# Substitution series for a minibinder against a histidine-containing phosphotransfer protein

The target is a histidine-containing phosphotransfer protein from lamiids.

Target sequence: MDIVTQLQKQFIDFSNSLYHEGFLDDQFVQLQKLQDEDNPNFVVEVISLFFEDSEKLVNNLGVALQQPVVDFKQVDAHVHQFKGSSSSIGAQRVKNTCVVFRNFCEEKSLDGCMRCLQQIKQEYFLVKSKLETLFRLERQILEAGGRVPTIA

Starting binder sequence: PEKYQDELFLIGYRGLRDLFWWAAASDLPQEEFDKEADKRADEIYDFLDEVLEEAINDGDPELKEVEKLYDQVYDQIYDAVEDLKEIHRQ

Here is the predicted structure of the unmutated complex.
Amino acid sequence: MDIVTQLQKQFIDFSNSLYHEGFLDDQFVQLQKLQDEDNPNFVVEVISLFFEDSEKLVNNLGVALQQPVVDFKQVDAHVHQFKGSSSSIGAQRVKNTCVVFRNFCEEKSLDGCMRCLQQIKQEYFLVKSKLETLFRLERQILEAGGRVPTIA
Amino acid sequence: PEKYQDELFLIGYRGLRDLFWWAAASDLPQEEFDKEADKRADEIYDFLDEVLEEAINDGDPELKEVEKLYDQVYDQIYDAVEDLKEIHRQ
């Protein structure tokens, strides 16, 4: 098996592990289907926007929850945005944490919101690390002259 | 190629992002908030419509997929606007 085929197999196997472990869902497959030879960086470009926005949202949530009087409407708005963006790219664990987080916002539970913030940080940075690994494999395939596979 | 589908996705993603950031910073009275949210959504719909019209005029062989994504993005914007109005009302 040549190097391109080996790298493509590693990319597919790693991608499949991300789905089985629940880091990514079918929306990520739909996003990958939009990438082709004419726009080979599309997924990376979208995910880069997601990383930038997510880290702003994590920071803003931290600031909002540290206020002397917490504005739970503001917190909920940030969580709603985070849920939307994570859903759009298929970051399933982050999205699911946002669902739980919104429930605590409605209950005005500061303790619940603080726990969800810690959990969303963990899930976000974990999926970020996984996606960065996936993109390193993608770059290796391209540098070897191969095509990035799509997951059916 | 997925040229039109890529454009629809990005218009939707960036449009939702801009809408949410605007809504989070807004302290408008509810009636004015609702009108501004609708106006911002209409601007996003106009961009989606332009892409769909271009795909139709070009005879894009993937037009069914373009229309499907157009509908999905349109519905996402509509639902987000309604959710943001409700959050603001609280």

Every structure and binding outcome reported here comes from computation rather than experiment.

## 1. E2->D

The E2->D variant brings no predicted gain or loss, so the starting design remains the current lead. In the binder's N-terminal loop, E2 lies against target L34 and D36, forming a backbone hydrogen bond to D36 despite their like charges. The shorter aspartate makes no stable contact, but binder P1 now meets target K33 and L34, which may compensate.

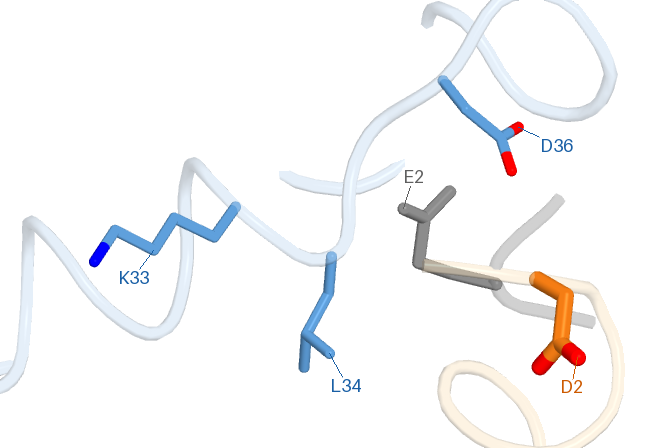
E2->D, with the old side chain in gray, the new one in orange and target K33, L34 and D36 in blue. Dashes in these pictures mark polar contacts in a single prediction; the description keeps to bonds found in a majority of the models.

## 2. D6->K

Consider D6->K: predicted affinity rises, and this variant becomes the current lead. On binder helix 1, D6 hydrogen-bonds to target N39 and rests on F42. Lysine contacts both, reaches target L34 and forms a salt bridge with D36. Replacing a negative charge near this acidic target loop plausibly contributes to the gain.

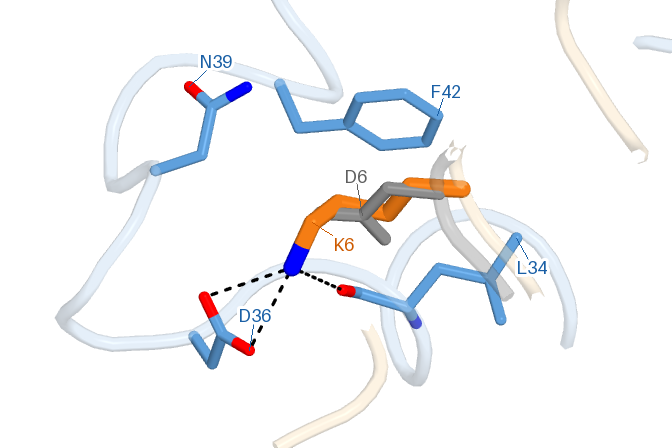
D6->K beside target L34, D36, N39 and F42.

## 3. D83->H

The effect of D83->H on modelled target engagement is a large reduction. On binder helix 3, D83 touches and hydrogen-bonds to target H80. Histidine keeps both interactions and adds a hydrogen bond to target R102, so the contacts do not account for the loss. One possibility is that the basic surroundings favor a negative charge here.

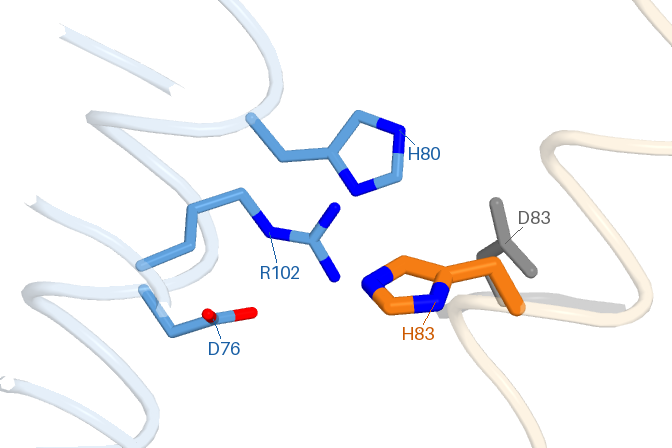
D83->H with target D76, H80 and R102.

## 4. W21->H

The W21->H variant is predicted to bind worse and is dropped. In the current lead, W21 of helix 1 spreads its indole ring across target K56, L57, N60, H78 and Q81. Histidine only grazes Q81, suggesting that a smaller, more polar ring is a poor match for this patch.

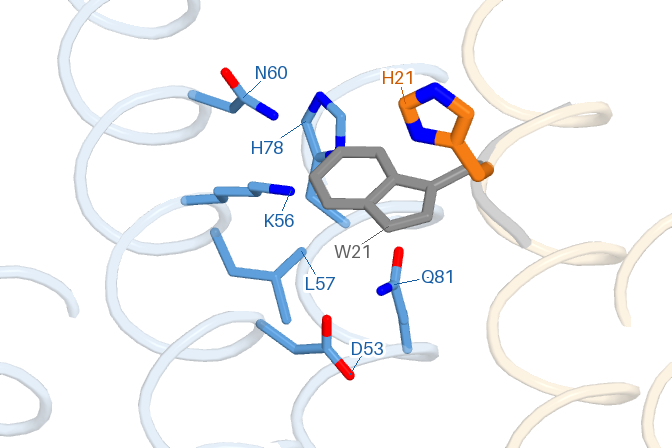
W21->H facing target K56, L57, N60, H78 and Q81.

## 5. L10->W

With L10->W, computed affinity is neither raised nor lowered, and the current lead stands. L10 on binder helix 1 contacts target F42, while tryptophan extends to E45 and V46 as well. Losses elsewhere may offset this broader coverage, including the hydrogen bond from binder Y13 to the backbone of target F50.

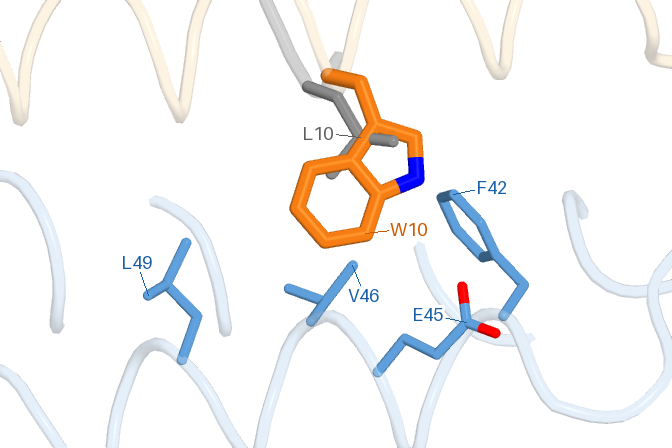
L10->W near target F42, E45, V46 and L49.

## 6. W21->L

W21->L leaves predicted engagement comparable to the current lead and is not carried forward. Of the target residues under the tryptophan, leucine retains only Q81. Histidine gives up much the same contacts yet fares worse, so hydrophobic character or leucine's strong helix preference may matter more at this binder position than the area covered.

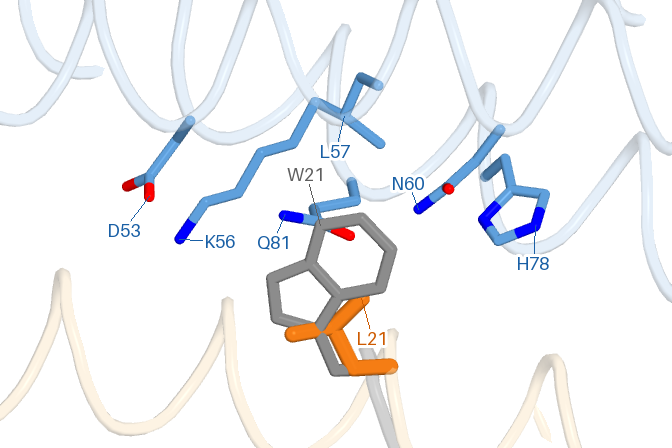
W21->L facing target K56, L57, N60, H78 and Q81.

## 7. F9->Q

The F9->Q variant is expected to bind far worse and is discarded. F9 on binder helix 1 sits among target L31, L34, F42, V46 and S88, a largely hydrophobic cluster. With glutamine, no reliable bound arrangement emerges. A likely reason is that a polar amide is costly to bury among these side chains.

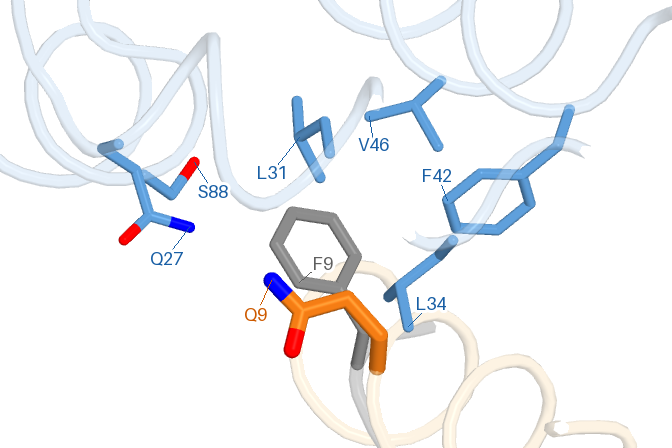
F9->Q among target L31, L34, F42, V46 and S88.

## 8. Q5->M/F9->Q

Consider Q5->M/F9->Q: predicted affinity falls far below that of the current lead. Both original residues lie on binder helix 1 and touch target L34, but the double variant cannot be placed on the target with confidence. Because F9->Q alone behaves similarly, it is sufficient to explain the loss, and methionine at position 5 offers no evident rescue.

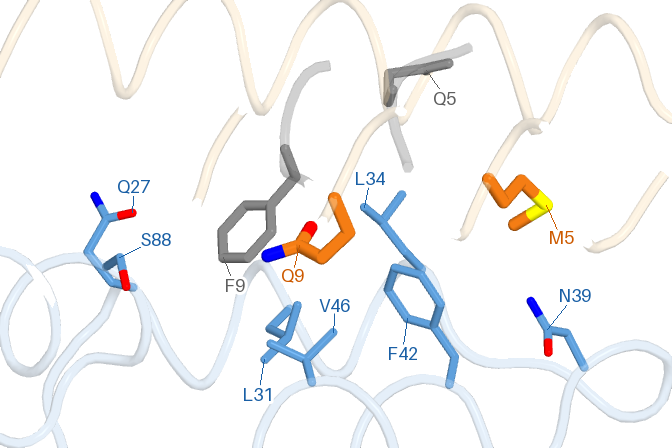
Q5->M/F9->Q with target L31, L34, N39, F42 and V46.

## 9. Y13->H/W21->Y

Y13->H/W21->Y sharply reduces modelled engagement and leaves the binding geometry uncertain. In the current lead, Y13 on helix 1 contacts target L49, S85 and S88 and hydrogen-bonds to the F50 backbone, while binder W21 covers the patch around target L57. Both substitutions shrink an aromatic side chain. Neither is tested alone, so the loss cannot be assigned to either.

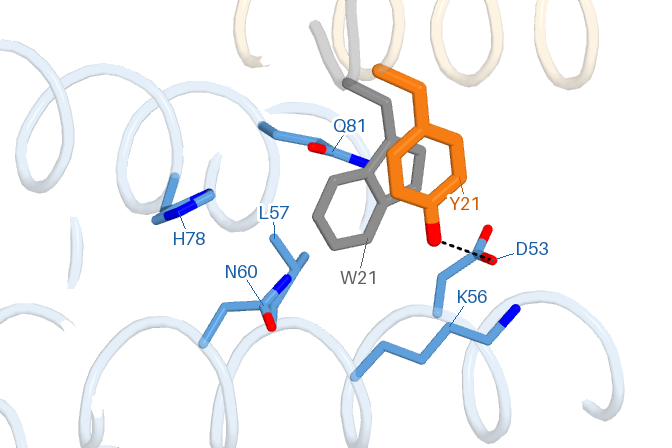
The W21->Y substitution with target K56, L57, N60, H78 and Q81.

## 10. Q5->V

The Q5->V variant binds worse in the prediction and is set aside. Glutamine and valine both touch target L34, so the contacts leave the difference unexplained. Valine is beta-branched and generally less favorable in helices, which could matter near the start of binder helix 1.

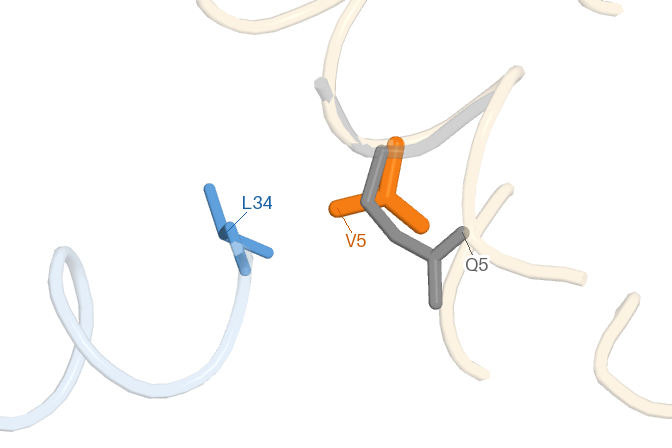
Q5->V next to target L34.

## 11. F20->R

With F20->R, expected affinity stays about level, and phenylalanine is retained. F20 on binder helix 1 lies against target H80 and Q81, whereas arginine lies against Q81 and G84. Nearby contacts shift in both directions: binder W21 gains a hydrogen bond to target D53, and binder Y13 loses its bond to the target F50 backbone. An aromatic ring appears dispensable here.

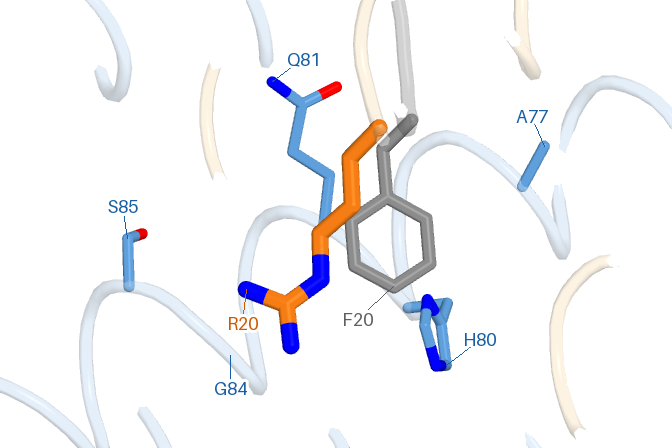
F20->R alongside target H80, Q81 and G84.

## 12. F9->M

The effect of F9->M on computed engagement is a steep decline, with no dependable placement of the binder. Methionine is hydrophobic, yet it fails to replace phenylalanine against target L31, L34, F42 and V46. Together with the glutamine result, this suggests that the cluster needs the bulk and rigid shape of the ring as well as a nonpolar surface.

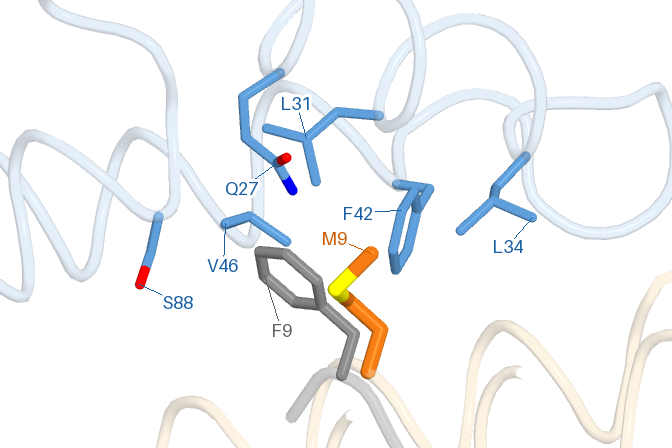
F9->M among target L31, L34, F42, V46 and S88.

## 13. E2->K

The E2->K variant is predicted to bind better and becomes the current lead, carrying D6->K with it. Glutamate holds a negative charge near target D36. Lysine instead lies along target K33 and L34, and binder Y13 gains a hydrogen bond to target D53. Since aspartate at this position gives no benefit, the charge reversal probably helps, although no salt bridge appears.

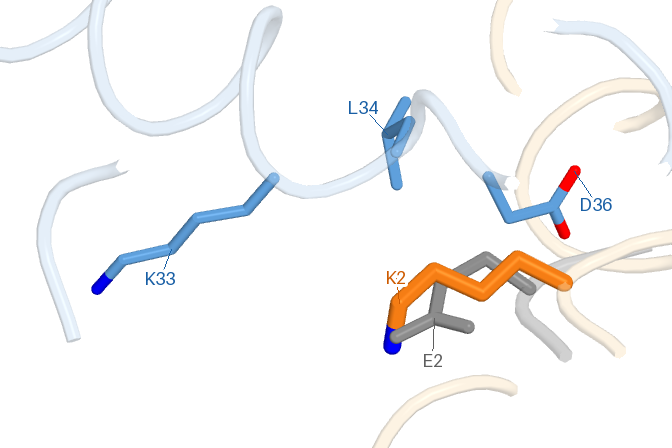
E2->K beside target K33, L34 and D36.

## 14. Q5->M/K6->M

Consider Q5->M/K6->M: modelled affinity is essentially unchanged, and neither substitution is kept. Binder M5 still touches target L34, and binder M6 preserves the contacts with target L34, N39 and F42 but loses the salt bridge to D36. That bridge may therefore be nonessential, although the paired substitutions could mask each other's effects.

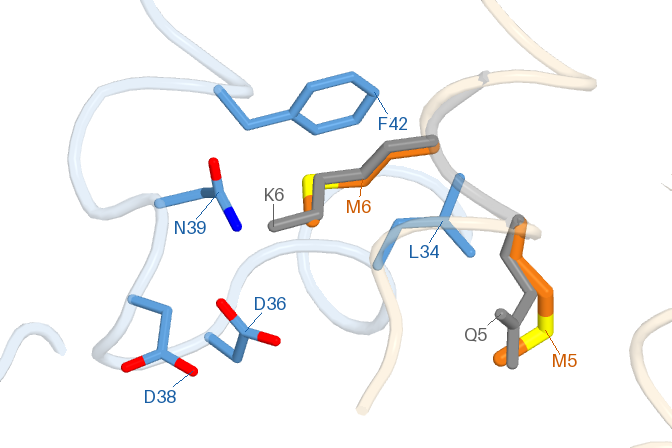
Q5->M/K6->M with target L34, D36, N39 and F42.

## 15. I87->E

I87->E reduces predicted engagement relative to the current lead. On binder helix 3, I87 rests against target K73, D76 and H80. Glutamate forms a hydrogen bond to target H80 and a salt bridge with R102, but also approaches the negatively charged D76. Repulsion and the loss of nonpolar packing may outweigh the new polar interactions.

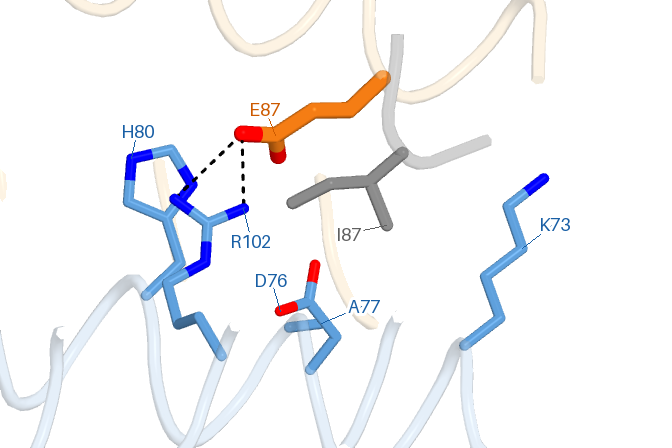
I87->E near target K73, D76, H80 and R102.

## 16. A24->G

The A24->G variant is computed to bind far worse and is dropped. The methyl group of A24 on binder helix 1 meets target H78. Glycine only brushes target A77, and binder W21 loses contact with target N60. So large a penalty for one methyl group may also reflect glycine's tendency to destabilize helices.

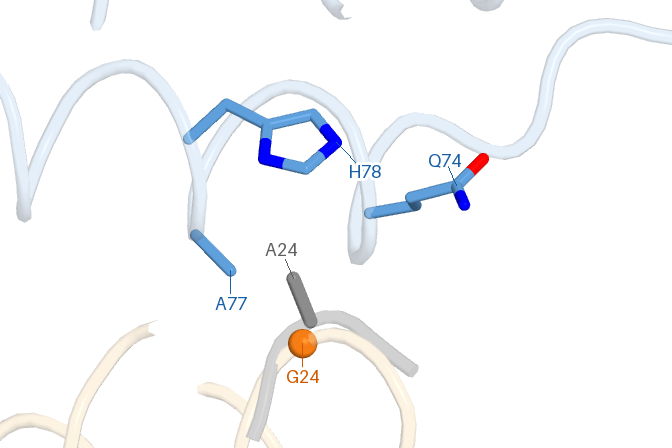
A24->G opposite target Q74, A77 and H78.

## 17. K6->Q/L84->R

With K6->Q/L84->R, predicted affinity rises, and both substitutions enter the current lead. Binder Q6 stays against target L34 and F42, exchanging the lysine salt bridge for hydrogen bonds to D36, N39 and the L34 backbone. An amide can both donate and accept such bonds, which suits this polar loop.

On binder helix 3, L84 scarcely reaches target A77. Arginine packs against it, forms a salt bridge with target D76 and hydrogen-bonds to H80 and the K73 backbone, though it nears the like-charged R102. Binder D83 also gains a salt bridge with target R102. Neither substitution is isolated, so the gain belongs to the pair.

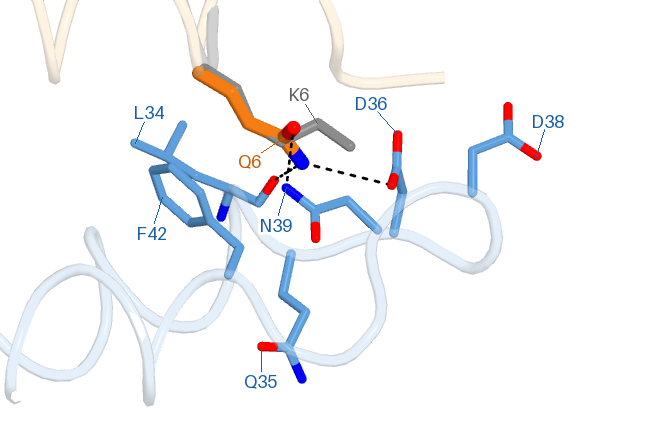
The K6->Q substitution with target L34, D36, N39 and F42.

## 18. Q90->M

Q90->M leaves modelled engagement comparable to the current lead and is not adopted. At the binder's C terminus, Q90 makes only marginal contact with target K73, and methionine has no persistent partner. The position seems too peripheral to matter much.

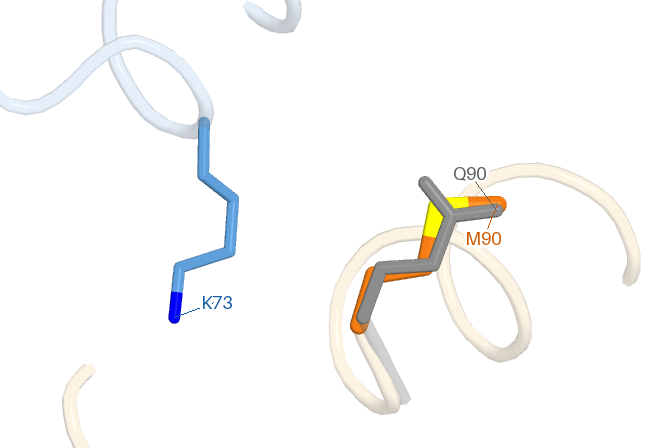
Q90->M near target K73.

## The best design and what the predictions favor

The best design is variant 17, which carries E2->K/D6->Q/L84->R relative to the start. It is predicted to bind far better than the starting design, and its interface is modelled with confidence.

Final binder sequence: PKKYQQELFLIGYRGLRDLFWWAAASDLPQEEFDKEADKRADEIYDFLDEVLEEAINDGDPELKEVEKLYDQVYDQIYDAVEDRKEIHRQ

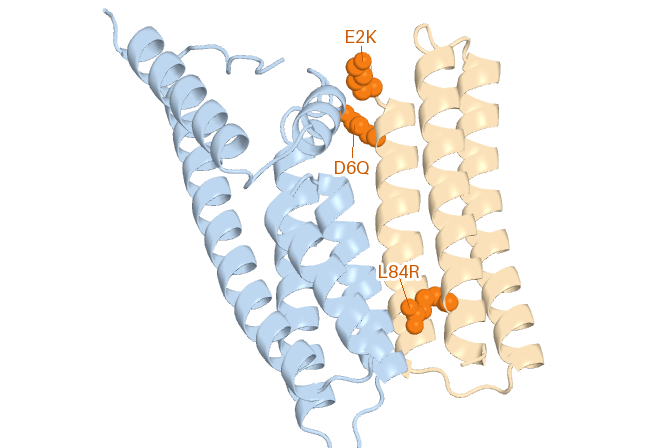
The final complex, with the target in pale blue, the binder in pale orange and side chains that differ from the start as orange spheres.

The predictions favor an interface carried by binder helix 1. Phenylalanine at position 9 fills the cluster of target L31, L34, F42 and V46, and alanine at position 24 meets target H78. Position 21 prefers a hydrophobic residue, tryptophan or leucine. Binder Y13 and R17 both engage target D53, although neither is varied alone. Positions 10 and 20 are more permissive, accepting tryptophan and arginine respectively.

Around this core, the predictions favor polar groups matched to the local charge. Near target D36, these are lysine at binder position 2 and a longer, nonacidic side chain such as glutamine or lysine at position 6. On binder helix 3, aspartate at 83 pairs with target R102 and arginine at 84 with target D76, the latter assessed only together with binder Q6.

The binder substitutions to avoid, as modelled, are glutamine or methionine at 9, glycine at 24, histidine at 21 or 83, valine at 5, glutamate at 87 and the Y13->H/W21->Y pair.